Engineer: The target is the SH3b domain-containing protein from Orenia metallireducens.
Target sequence: MLTLTAWAKQLFFIKVNQEKLRIEPNGRAIATLPKNTQVEIIGSTDKWIKVKVEGWISKESISNDLPDDKDEKIISPGFVYRAIKLRGNNGRINISGKLTNQTGKDYQLTTFIIRLYNNSGSPIGTSYIHINNFANNQTKPFNVTTAGYLSQVDDYSIEFEGGI
Starting design: DEEKIKFYRKFLEMIRRVAEEAEGGSPAVREDALEEAQFFQDFAQRLRAQPEKNSEEALELLDQIEEEAQALERRLRSQ

The predicted pose of the binder on its target:
Amino acid sequence: MLTLTAWAKQLFFIKVNQEKLRIEPNGRAIATLPKNTQVEIIGSTDKWIKVKVEGWISKESISNDLPDDKDEKIISPGFVYRAIKLRGNNGRINISGKLTNQTGKDYQLTTFIIRLYNNSGSPIGTSYIHINNFANNQTKPFNVTTAGYLSQVDDYSIEFEGGI
Amino acid sequence: DEEKIKFYRKFLEMIRRVAEEAEGGSPAVREDALEEAQFFQDFAQRLRAQPEKNSEEALELLDQIEEEAQALERRLRSQ
Repeated sequence: MLTLTAWAKQLFFIKVNQEKLRIEPNGRAIATLPKNTQVEIIGSTDKWIKVKVEGWISKESISNDLPDDKDEKIISPGFVYRAIKLRGNNGRINISGKLTNQTGKDYQLTTFIIRLYNNSGSPIGTSYIHINNFANNQTKPFNVTTAGYLSQVDDYSIEFEGGI
Repeated sequence: DEEKIKFYRKFLEMIRRVAEEAEGGSPAVREDALEEAQFFQDFAQRLRAQPEKNSEEALELLDQIEEEAQALERRLRSQ
């Protein structure tokens, strides 16, 4: 049984015409896999399978010019967020993360808006982040809560509303 | 001063958005709106305590922010 196959990957194939590959369970789609795409199962949850897809792409399609902190996302006019986590509990969604002020300006108060979107791209919730005394180059954690169900959230955005 | 006025006007827009989203909302949505209304009131009160840092127009906007936030809080508590 195990001589040749003991070291082989266990391989599976997409059985539907187009299956979305997501960044996390029930999260934002990052690619679409056609029927018969070969996948390797590398993890699972109750309803989701984490997979690995092996293949070749054009060299001209990639770059090694990564940002210094590739987990960071930039908000105009110079705020950066990272480590975003959404957790659902009993009709409420807790949203936490870290914001860094790289605007070159010290703020007495800054306000950011978080919008949540469903799988159709429709807005389903709004929350606000208020950060007092947000100095340039400072990183501050935030933790906010909004009404809703995490299972309905497909994506989110964070924008700077304003500050003084 | 122009930047402050722009920001205070955005705060009014936020209060109105919070009020609109809370209308007909669940108890959880109304509770979130109540916390925001209290934040807006506290913010306006703190900045009015330093009137020399705000123009007359900016102070009027702060008064309006506090008034609309208080009205929102009263409406939420009556439901």
Structures and outcomes alike are computed here: each effect is read from a predicted complex and scored at its interface, not measured. The first mutant has glutamate in place of Pro27, at the beginning of the binder's second helix. How does it compare with the starting design, our first parent?

Analyst: Predicted binding is essentially unchanged, so the parent stays as it is. Pro27 has no lasting contact with the target in the model, and neither does the glutamate. The swap trades a rigid, uncharged residue for a negatively charged one, but with no target residue within reach, the new charge probably has nothing to act on.

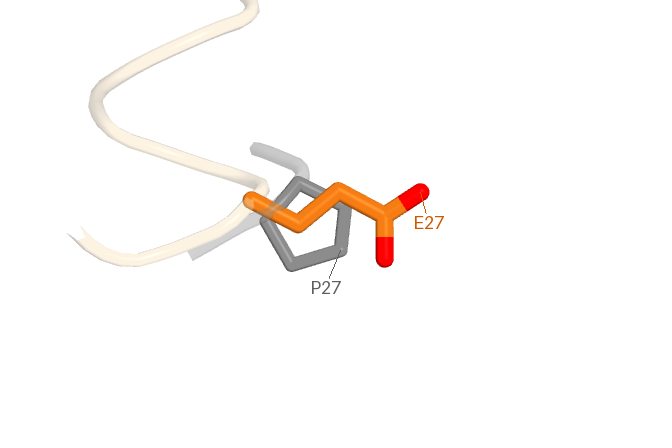
Close-up of glutamate in place of Pro27, with the old side chain in gray and the new one in orange; target residues are blue in these views, but none is close enough to be drawn here. Each close-up shows one of several predicted models, with close polar atoms joined by dashes; the text goes by what most predictions agree on, which may be fewer bonds.

Engineer: One position along the second helix, the next mutant has proline in place of Ala28. What does that do?

Analyst: Again there is no real difference in the prediction, and the parent is kept. Ala28 sits against the target's Arg92 and also hydrogen-bonds to it through its own backbone. Proline keeps the backbone hydrogen bond but loses the side-chain contact. Both side chains are small, which may be why so little changes.

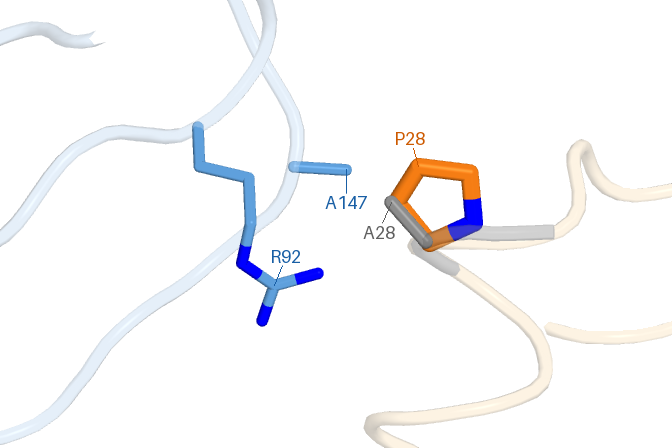
Close-up of proline in place of Ala28, with the target's Arg92 and Ala147.

Engineer: The next mutant has that same proline in place of Ala28, plus two swaps further along the second helix: methionine in place of Phe40 and asparagine in place of Leu47. How does the trio fare?

Analyst: This mutant comes out ahead in the prediction, by a clear margin, so it becomes the parent and all three swaps are carried forward. The contacts don't explain the gain. Pro28 keeps its backbone hydrogen bond to the target's Arg92 and now rests on Ala147. Position 40 has no lasting target contact before or after. Leu47 only grazes the target's Gln108 and Ile164, and asparagine gives up even that. Elsewhere, the binder's Glu21 loses a hydrogen bond to Thr126. Proline alone made no real difference, so the benefit seems to need at least one of the other two swaps, but nothing here shows which.

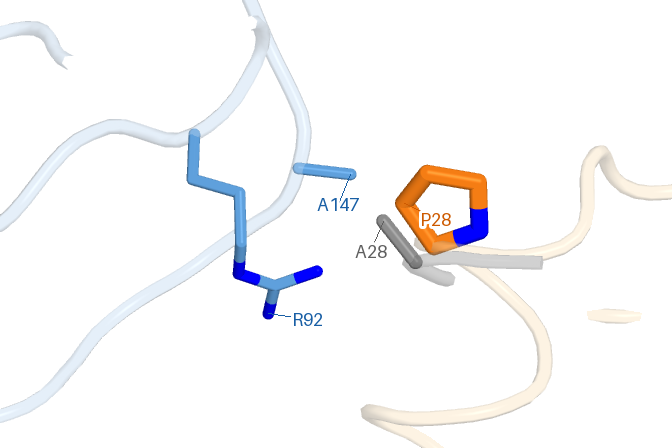
Close-up of proline in place of Ala28 in the triple mutant, with the target's Arg92 and Ala147.

Engineer: Now to the first helix, with phenylalanine in place of Arg17. What happens?

Analyst: The swap is expected to reduce affinity, and the parent stands. In the parent, Arg17 forms a salt bridge with the target's Glu161 and a hydrogen bond to Tyr128, although it also lies near the like-charged Arg115. Phenylalanine leans on Thr126 instead. It carries no charge and has no side-chain group for hydrogen bonding, so it probably can't make up for the two polar contacts that are lost.

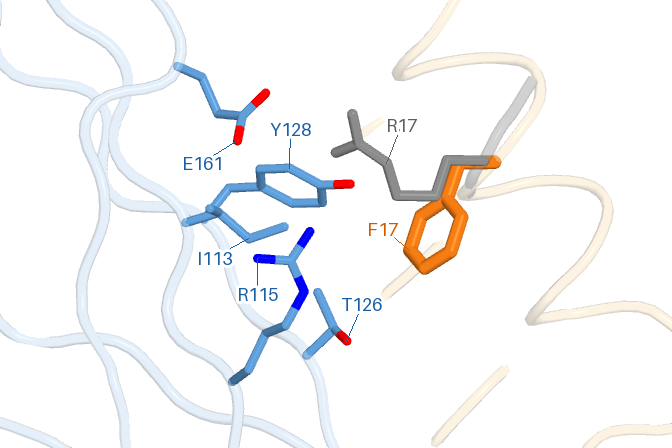
Close-up of phenylalanine in place of Arg17, with the target's Ile113, Arg115, Thr126, Tyr128 and Glu161.

Engineer: The next mutant changes three phenylalanines: tryptophan in place of Phe11 on the first helix, tryptophan in place of Phe39 on the second, and serine in place of Phe43, also on the second. Where does it land?

Analyst: Behind the parent in the prediction, so none of the three is kept. Both tryptophans hold the old contacts: position 11 still touches the target's Leu109, and position 39 still touches Leu109 and His130. The visible loss is at position 43, where phenylalanine rests on Leu109 and serine reaches nothing. Serine is small and polar, so it may be a poor partner for a greasy leucine, but the trio can't separate that from any cost of the bulkier tryptophans.

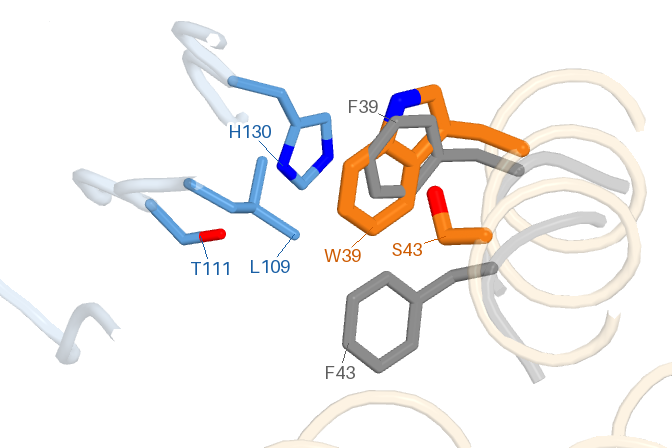
Close-up of tryptophan in place of Phe39 and serine in place of Phe43, with the target's Leu109, Thr111 and His130.

Engineer: Another triple: tyrosine in place of Arg17 and tyrosine in place of Val18, neighbors on the first helix, with tryptophan in place of Val29 on the second. Stronger or weaker?

Analyst: Predicted binding is weaker, and the parent is unchanged. Tyr17 only skims the target's Thr126 and Tyr128, and the salt bridge to Glu161 is gone. Tyr18 keeps the contact with Tyr128 that Val18 had, and position 29 touches Ala147 only lightly with either residue. Further off, the binder's Phe7 gains Thr111, while Asp32 loses a hydrogen bond to the backbone of Ala147 and Glu36 loses Tyr128. Losing the positive charge at position 17 may contribute, but the three swaps came together and can't be ranked.

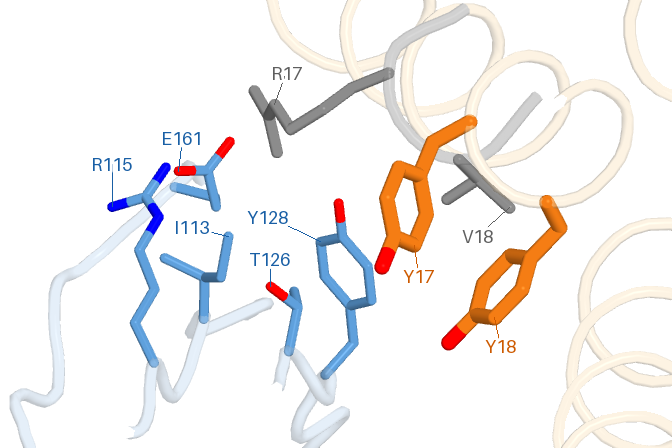
Close-up of tyrosine in place of Arg17 and of Val18, with the target's Ile113, Arg115, Thr126, Tyr128 and Glu161.

Engineer: Next, arginine in place of Lys4 and methionine in place of Arg17, both on the first helix, with leucine in place of Phe39 on the second. What does the model say?

Analyst: It is expected to reduce affinity by a large margin, so the parent remains. The prediction doesn't settle on a trustworthy way for this mutant to dock, so its new contacts can't be read. What is at stake is clear from the parent: Lys4 lies against the target's Ile164, Arg17 pairs with Glu161, and Phe39 covers Leu109 and His130. Arginine keeps the charge of lysine, whereas methionine removes a charge and leucine removes an aromatic ring. Those two changes look the more disruptive, though that is only an inference.

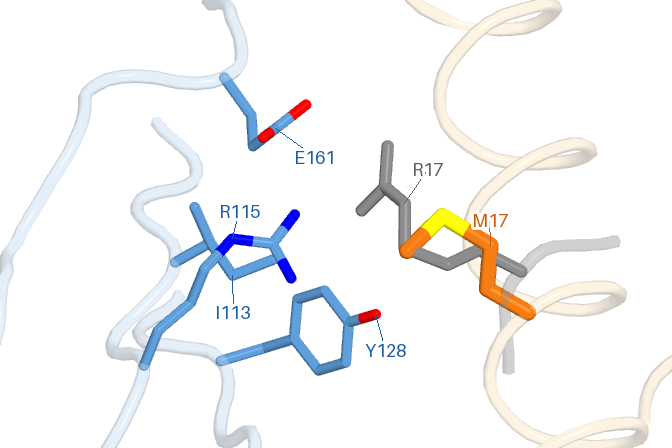
Close-up of methionine in place of Arg17, with the target's Ile113, Arg115, Tyr128 and Glu161.

Engineer: A single swap now, near the start of the first helix: leucine in place of Phe7. How does it do?

Analyst: It comes out behind in the prediction, and phenylalanine stays. Phe7 reaches the target's Leu109, Gly162, Gly163 and Ile164. Leucine keeps the two glycines and the isoleucine but loses Leu109, while the binder's Phe11 picks up Thr111. Leucine is greasy too, but it is smaller and has no ring, so it probably fills this patch less well.

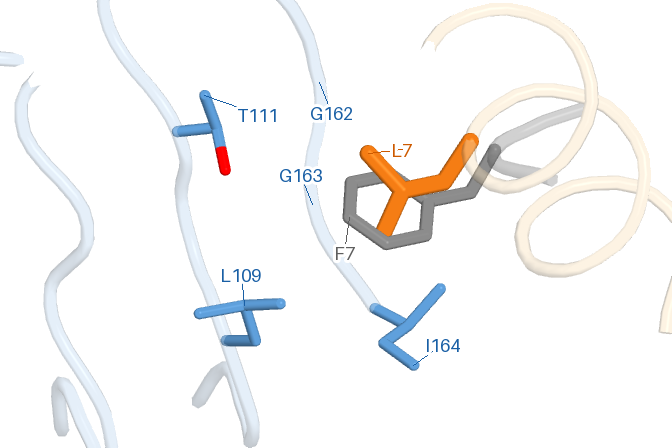
Close-up of leucine in place of Phe7, with the target's Leu109, Thr111, Gly162, Gly163 and Ile164.

Engineer: The next mutant has tyrosine in place of Arg17 on the first helix, and on the second, tyrosine in place of Pro28 and leucine in place of Asp32. What is the result?

Analyst: Predicted binding is weaker, and the parent holds. Tyr28 actually touches more of the target than proline does, meeting Arg92, Thr145 and Ala147, but the backbone hydrogen bond to Arg92 is gone. Asp32 loses its salt bridge with Arg92 and its hydrogen bond to the backbone of Ala147, and leucine rests on Thr146 instead. Tyr17 settles on Thr126 without the pairing to Glu161, and the binder's Val18 loses Tyr128. The likeliest reason is that added bulk doesn't repay the lost charge pairs, though no single swap can be blamed.

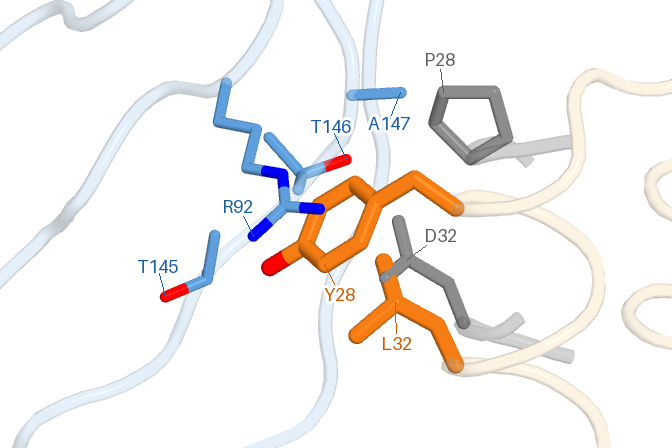
Close-up of tyrosine in place of Pro28 and leucine in place of Asp32, with the target's Arg92, Thr145, Thr146 and Ala147.

Engineer: Back on the first helix, take alanine in place of Lys6. Any effect?

Analyst: None to speak of in the prediction, so the parent carries on unchanged. Neither lysine nor alanine has a lasting contact with the target. Removing a positive charge that meets no partner probably costs little.

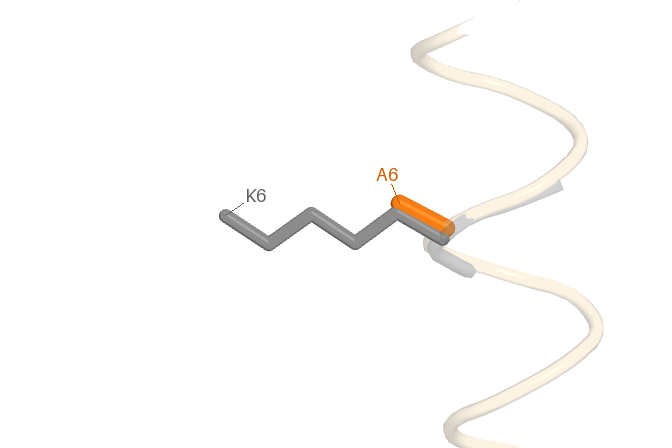
Close-up of alanine in place of Lys6, where no target residue is close enough to be drawn.

Engineer: In the middle of the first helix, the next mutant has isoleucine in place of Met14. How does it compare?

Analyst: This swap is expected to enhance affinity, and clearly so. Isoleucine 14 joins the parent, alongside Pro28, Met40 and Asn47. Met14 touches the target's Thr111 and Tyr128; isoleucine keeps Tyr128, gives up Thr111 and reaches Glu161. The binder's Glu36 also gains contact with His130. Both side chains are greasy, but isoleucine is less flexible, which may help it hold its place against Tyr128. The contacts shift more than they grow, so they explain the gain only in part.

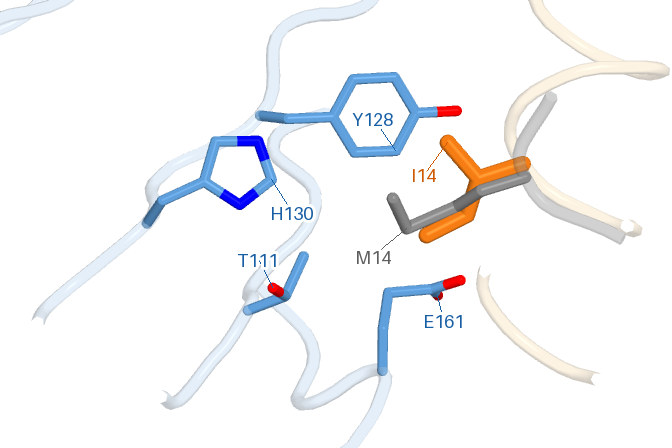
Close-up of isoleucine in place of Met14, with the target's Thr111, Tyr128, His130 and Glu161.

Engineer: With this new parent, what does phenylalanine in place of Arg17 do?

Analyst: Predicted binding is far weaker, so Arg17 stays. As in the earlier parent, phenylalanine gives up the salt bridge with Glu161 and the hydrogen bond to Tyr128, and rests on Thr126. This time its neighbors lose ground too: Ile14 no longer touches Glu161, and Val18 no longer touches Tyr128. Phe7 does gain Thr111. The missing positive charge again looks like the simplest reason.

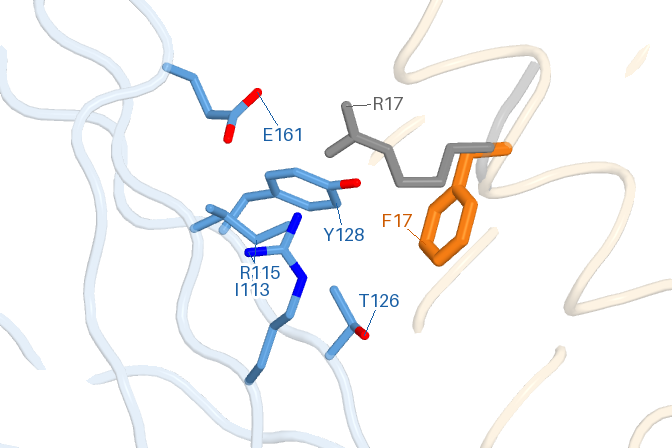
Close-up of phenylalanine in place of Arg17 in the isoleucine 14 parent, with the target's Ile113, Arg115, Thr126, Tyr128 and Glu161.

Engineer: Now the same phenylalanine in place of Arg17, together with alanine in place of Lys6 on the first helix and proline in place of Glu56 on the third. Where does that come out?

Analyst: Behind the parent in the prediction, plainly though not by a large margin, and nothing is carried forward. Positions 6 and 56 have no lasting target contact before or after. At position 17 the polar contacts with Glu161 and Tyr128 are lost once more, along with Ile14's contact with Glu161 and Val18's with Tyr128. Pro28 gains contact with Arg92. The loss of charge at position 17 fits the drop, but the contacts don't show why it is smaller here than with phenylalanine alone.

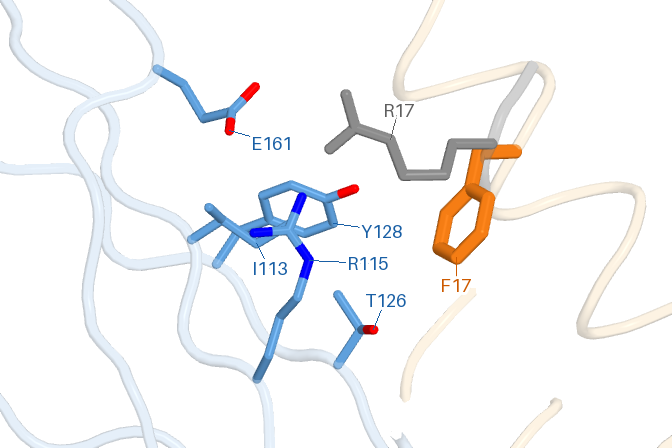
Close-up of phenylalanine in place of Arg17 in the triple mutant, with the target's Ile113, Arg115, Thr126, Tyr128 and Glu161.

Engineer: Another triple: glutamate in place of Phe7 and tyrosine in place of Arg17 on the first helix, with leucine in place of Phe39 on the second. What happens?

Analyst: It falls far behind in the prediction, and the parent is kept. No dependable docked arrangement emerges, so there are no new contacts to compare. In the parent, Phe7 covers Leu109, Gly162, Gly163 and Ile164, Arg17 pairs with Glu161, and Phe39 covers Leu109 and His130. A charged glutamate is probably unwelcome on the greasy patch under Phe7, but all three positions matter in the parent, and the cost can't be divided among them.

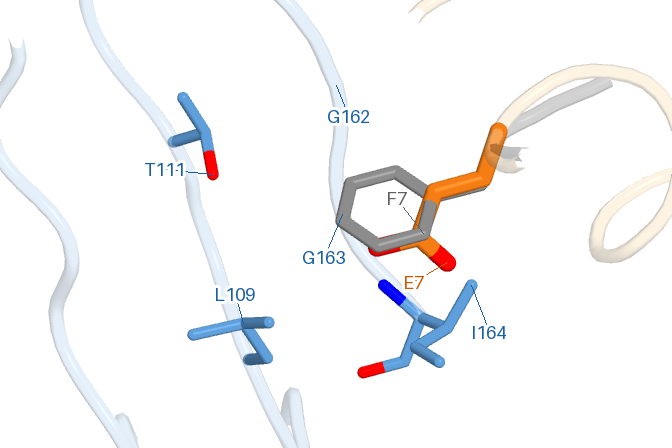
Close-up of glutamate in place of Phe7, laid onto the earlier design's pose, with the target's Leu109, Thr111, Gly162, Gly163 and Ile164.

Engineer: What about glutamate in place of Pro27 in the current parent?

Analyst: The prediction barely moves, just as in the starting design, and proline stays. Neither residue has a lasting contact with the target, so the added charge probably still lacks a partner.

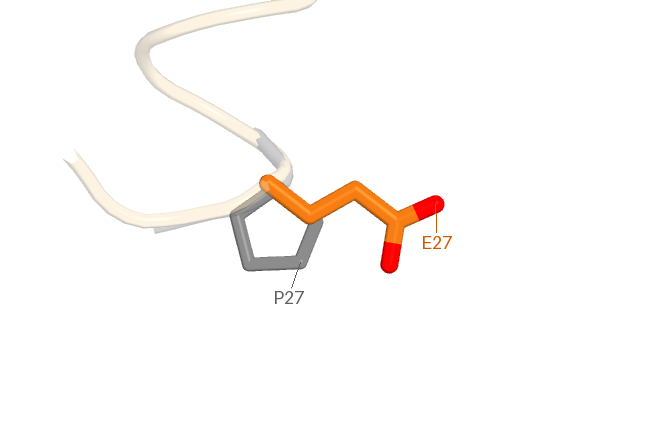
Close-up of glutamate in place of Pro27 in the current parent, with no target residue close enough to be drawn.

Engineer: The next mutant has glutamine in place of Glu3 and tyrosine in place of Phe11, both on the first helix, with valine in place of Asp32 on the second. How does it fare?

Analyst: Predicted binding is stronger, by a clear margin, and all three swaps enter the parent. Tyr11 keeps Leu109 and adds Thr111, both by contact and by a hydrogen bond. That fits its chemistry: an aromatic ring like phenylalanine's, plus a polar hydroxyl. The other two swaps give something up. Glu3 loses its salt bridge with Lys105, and glutamine only brushes Ile164. Asp32 loses its salt bridge with Arg92 and its hydrogen bond to the backbone of Ala147, while valine keeps the contact with Thr146. Pro28 now rests on Arg92 but no longer hydrogen-bonds to it. Tyr11 is the most visible gain, but the trio doesn't prove it is the cause.

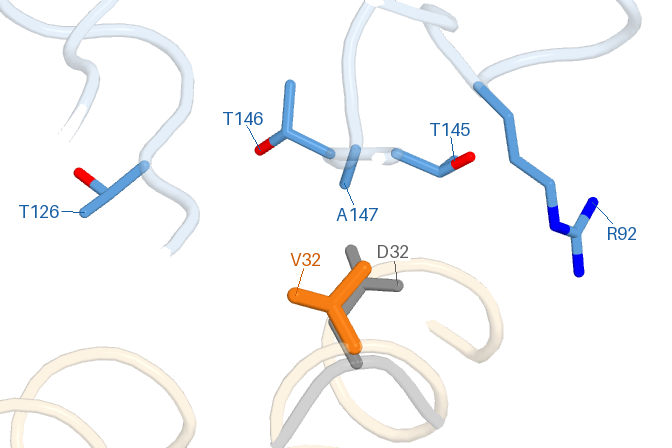
Close-up of valine in place of Asp32, with the target's Arg92, Thr126, Thr145, Thr146 and Ala147.

Engineer: From that parent, take histidine in place of Phe7 on the first helix, with leucine in place of Pro28 and isoleucine in place of Val32 on the second. What does the prediction give?

Analyst: A large drop in predicted affinity, so the parent stands. His7 gains a hydrogen bond to the backbone of Gly163 and keeps Gly163 and Ile164, but loses Leu109 and Gly162. Leu28 and Ile32 keep the contacts of the residues they replace, while the binder's Val29 loses Ala147. Histidine is more polar than phenylalanine, which may suit this greasy patch poorly, though the other two swaps can't be cleared.

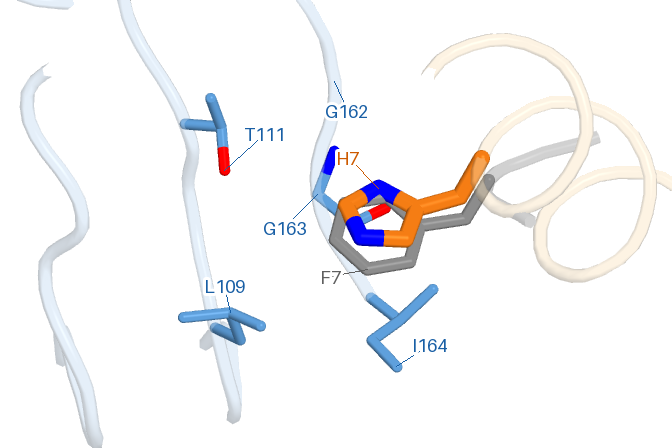
Close-up of histidine in place of Phe7, with the target's Leu109, Thr111, Gly162, Gly163 and Ile164.

Engineer: Which design is the overall best, and what does this target want from a binder?

Analyst: The best is the mutant that brought in Gln3, Tyr11 and Val32, on top of Pro28, Met40, Asn47 and Ile14. It is predicted to bind far more strongly than the starting design, though whether it binds in reality is unknown.
Best design: DEQKIKFYRKYLEIIRRVAEEAEGGSPPVREVALEEAQFMQDFAQRNRAQPEKNSEEALELLDQIEEEAQALERRLRSQ

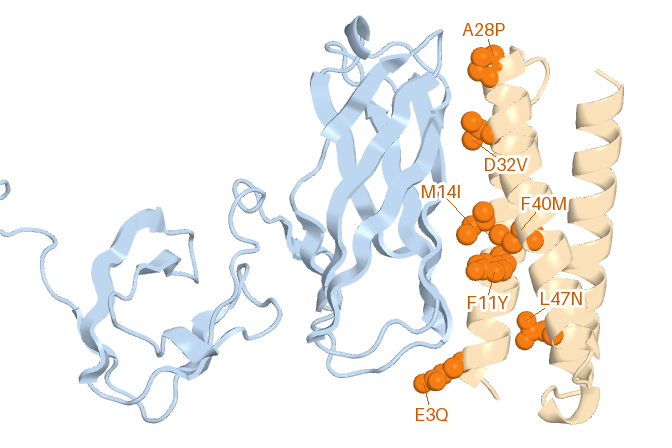
The whole final complex, with the target in pale blue, the binder in pale orange, and the side chains that differ from the starting design as orange spheres.

Analyst: The predictions favor a binder that lays two helices across the target's strands, with greasy and aromatic side chains at the center and a few well-paired charges around them. Position 7 wants phenylalanine, against Leu109, Gly162, Gly163 and Ile164. Leucine alone is predicted to weaken binding, and the mutants with glutamate or histidine there do far worse, though other swaps came with them. Position 11 wants an aromatic ring on Leu109, and tyrosine, which also hydrogen-bonds to Thr111, appears in the best design. Position 14 favors isoleucine over methionine, beside Tyr128 and Glu161.

Arg17 is the clearest charge to keep, since it pairs with Glu161 and hydrogen-bonds to Tyr128. Phenylalanine alone is predicted to hurt in two different parents, and every mutant with tyrosine or methionine there also falls behind, always in company.

On the second helix, Phe39 covers Leu109 and His130, and Phe43 covers Leu109. Mutants that change them do worse, but never through one swap alone, so keeping both is the cautious choice. Glu36 meets Tyr128 and His130, and Glu31 pairs with Arg92 in the final model. Small proline is acceptable at position 28. At position 32, valine sits in the best design, so a salt bridge from there to Arg92 doesn't seem essential; leucine and isoleucine appear only in weaker combinations.

What to avoid is trading Arg17 for an uncharged side chain, or putting a smaller or more polar one in place of Phe7. Positions 6 and 27 have no lasting contact with the target, and the swaps tried there alone change little, so they offer little to gain at the interface.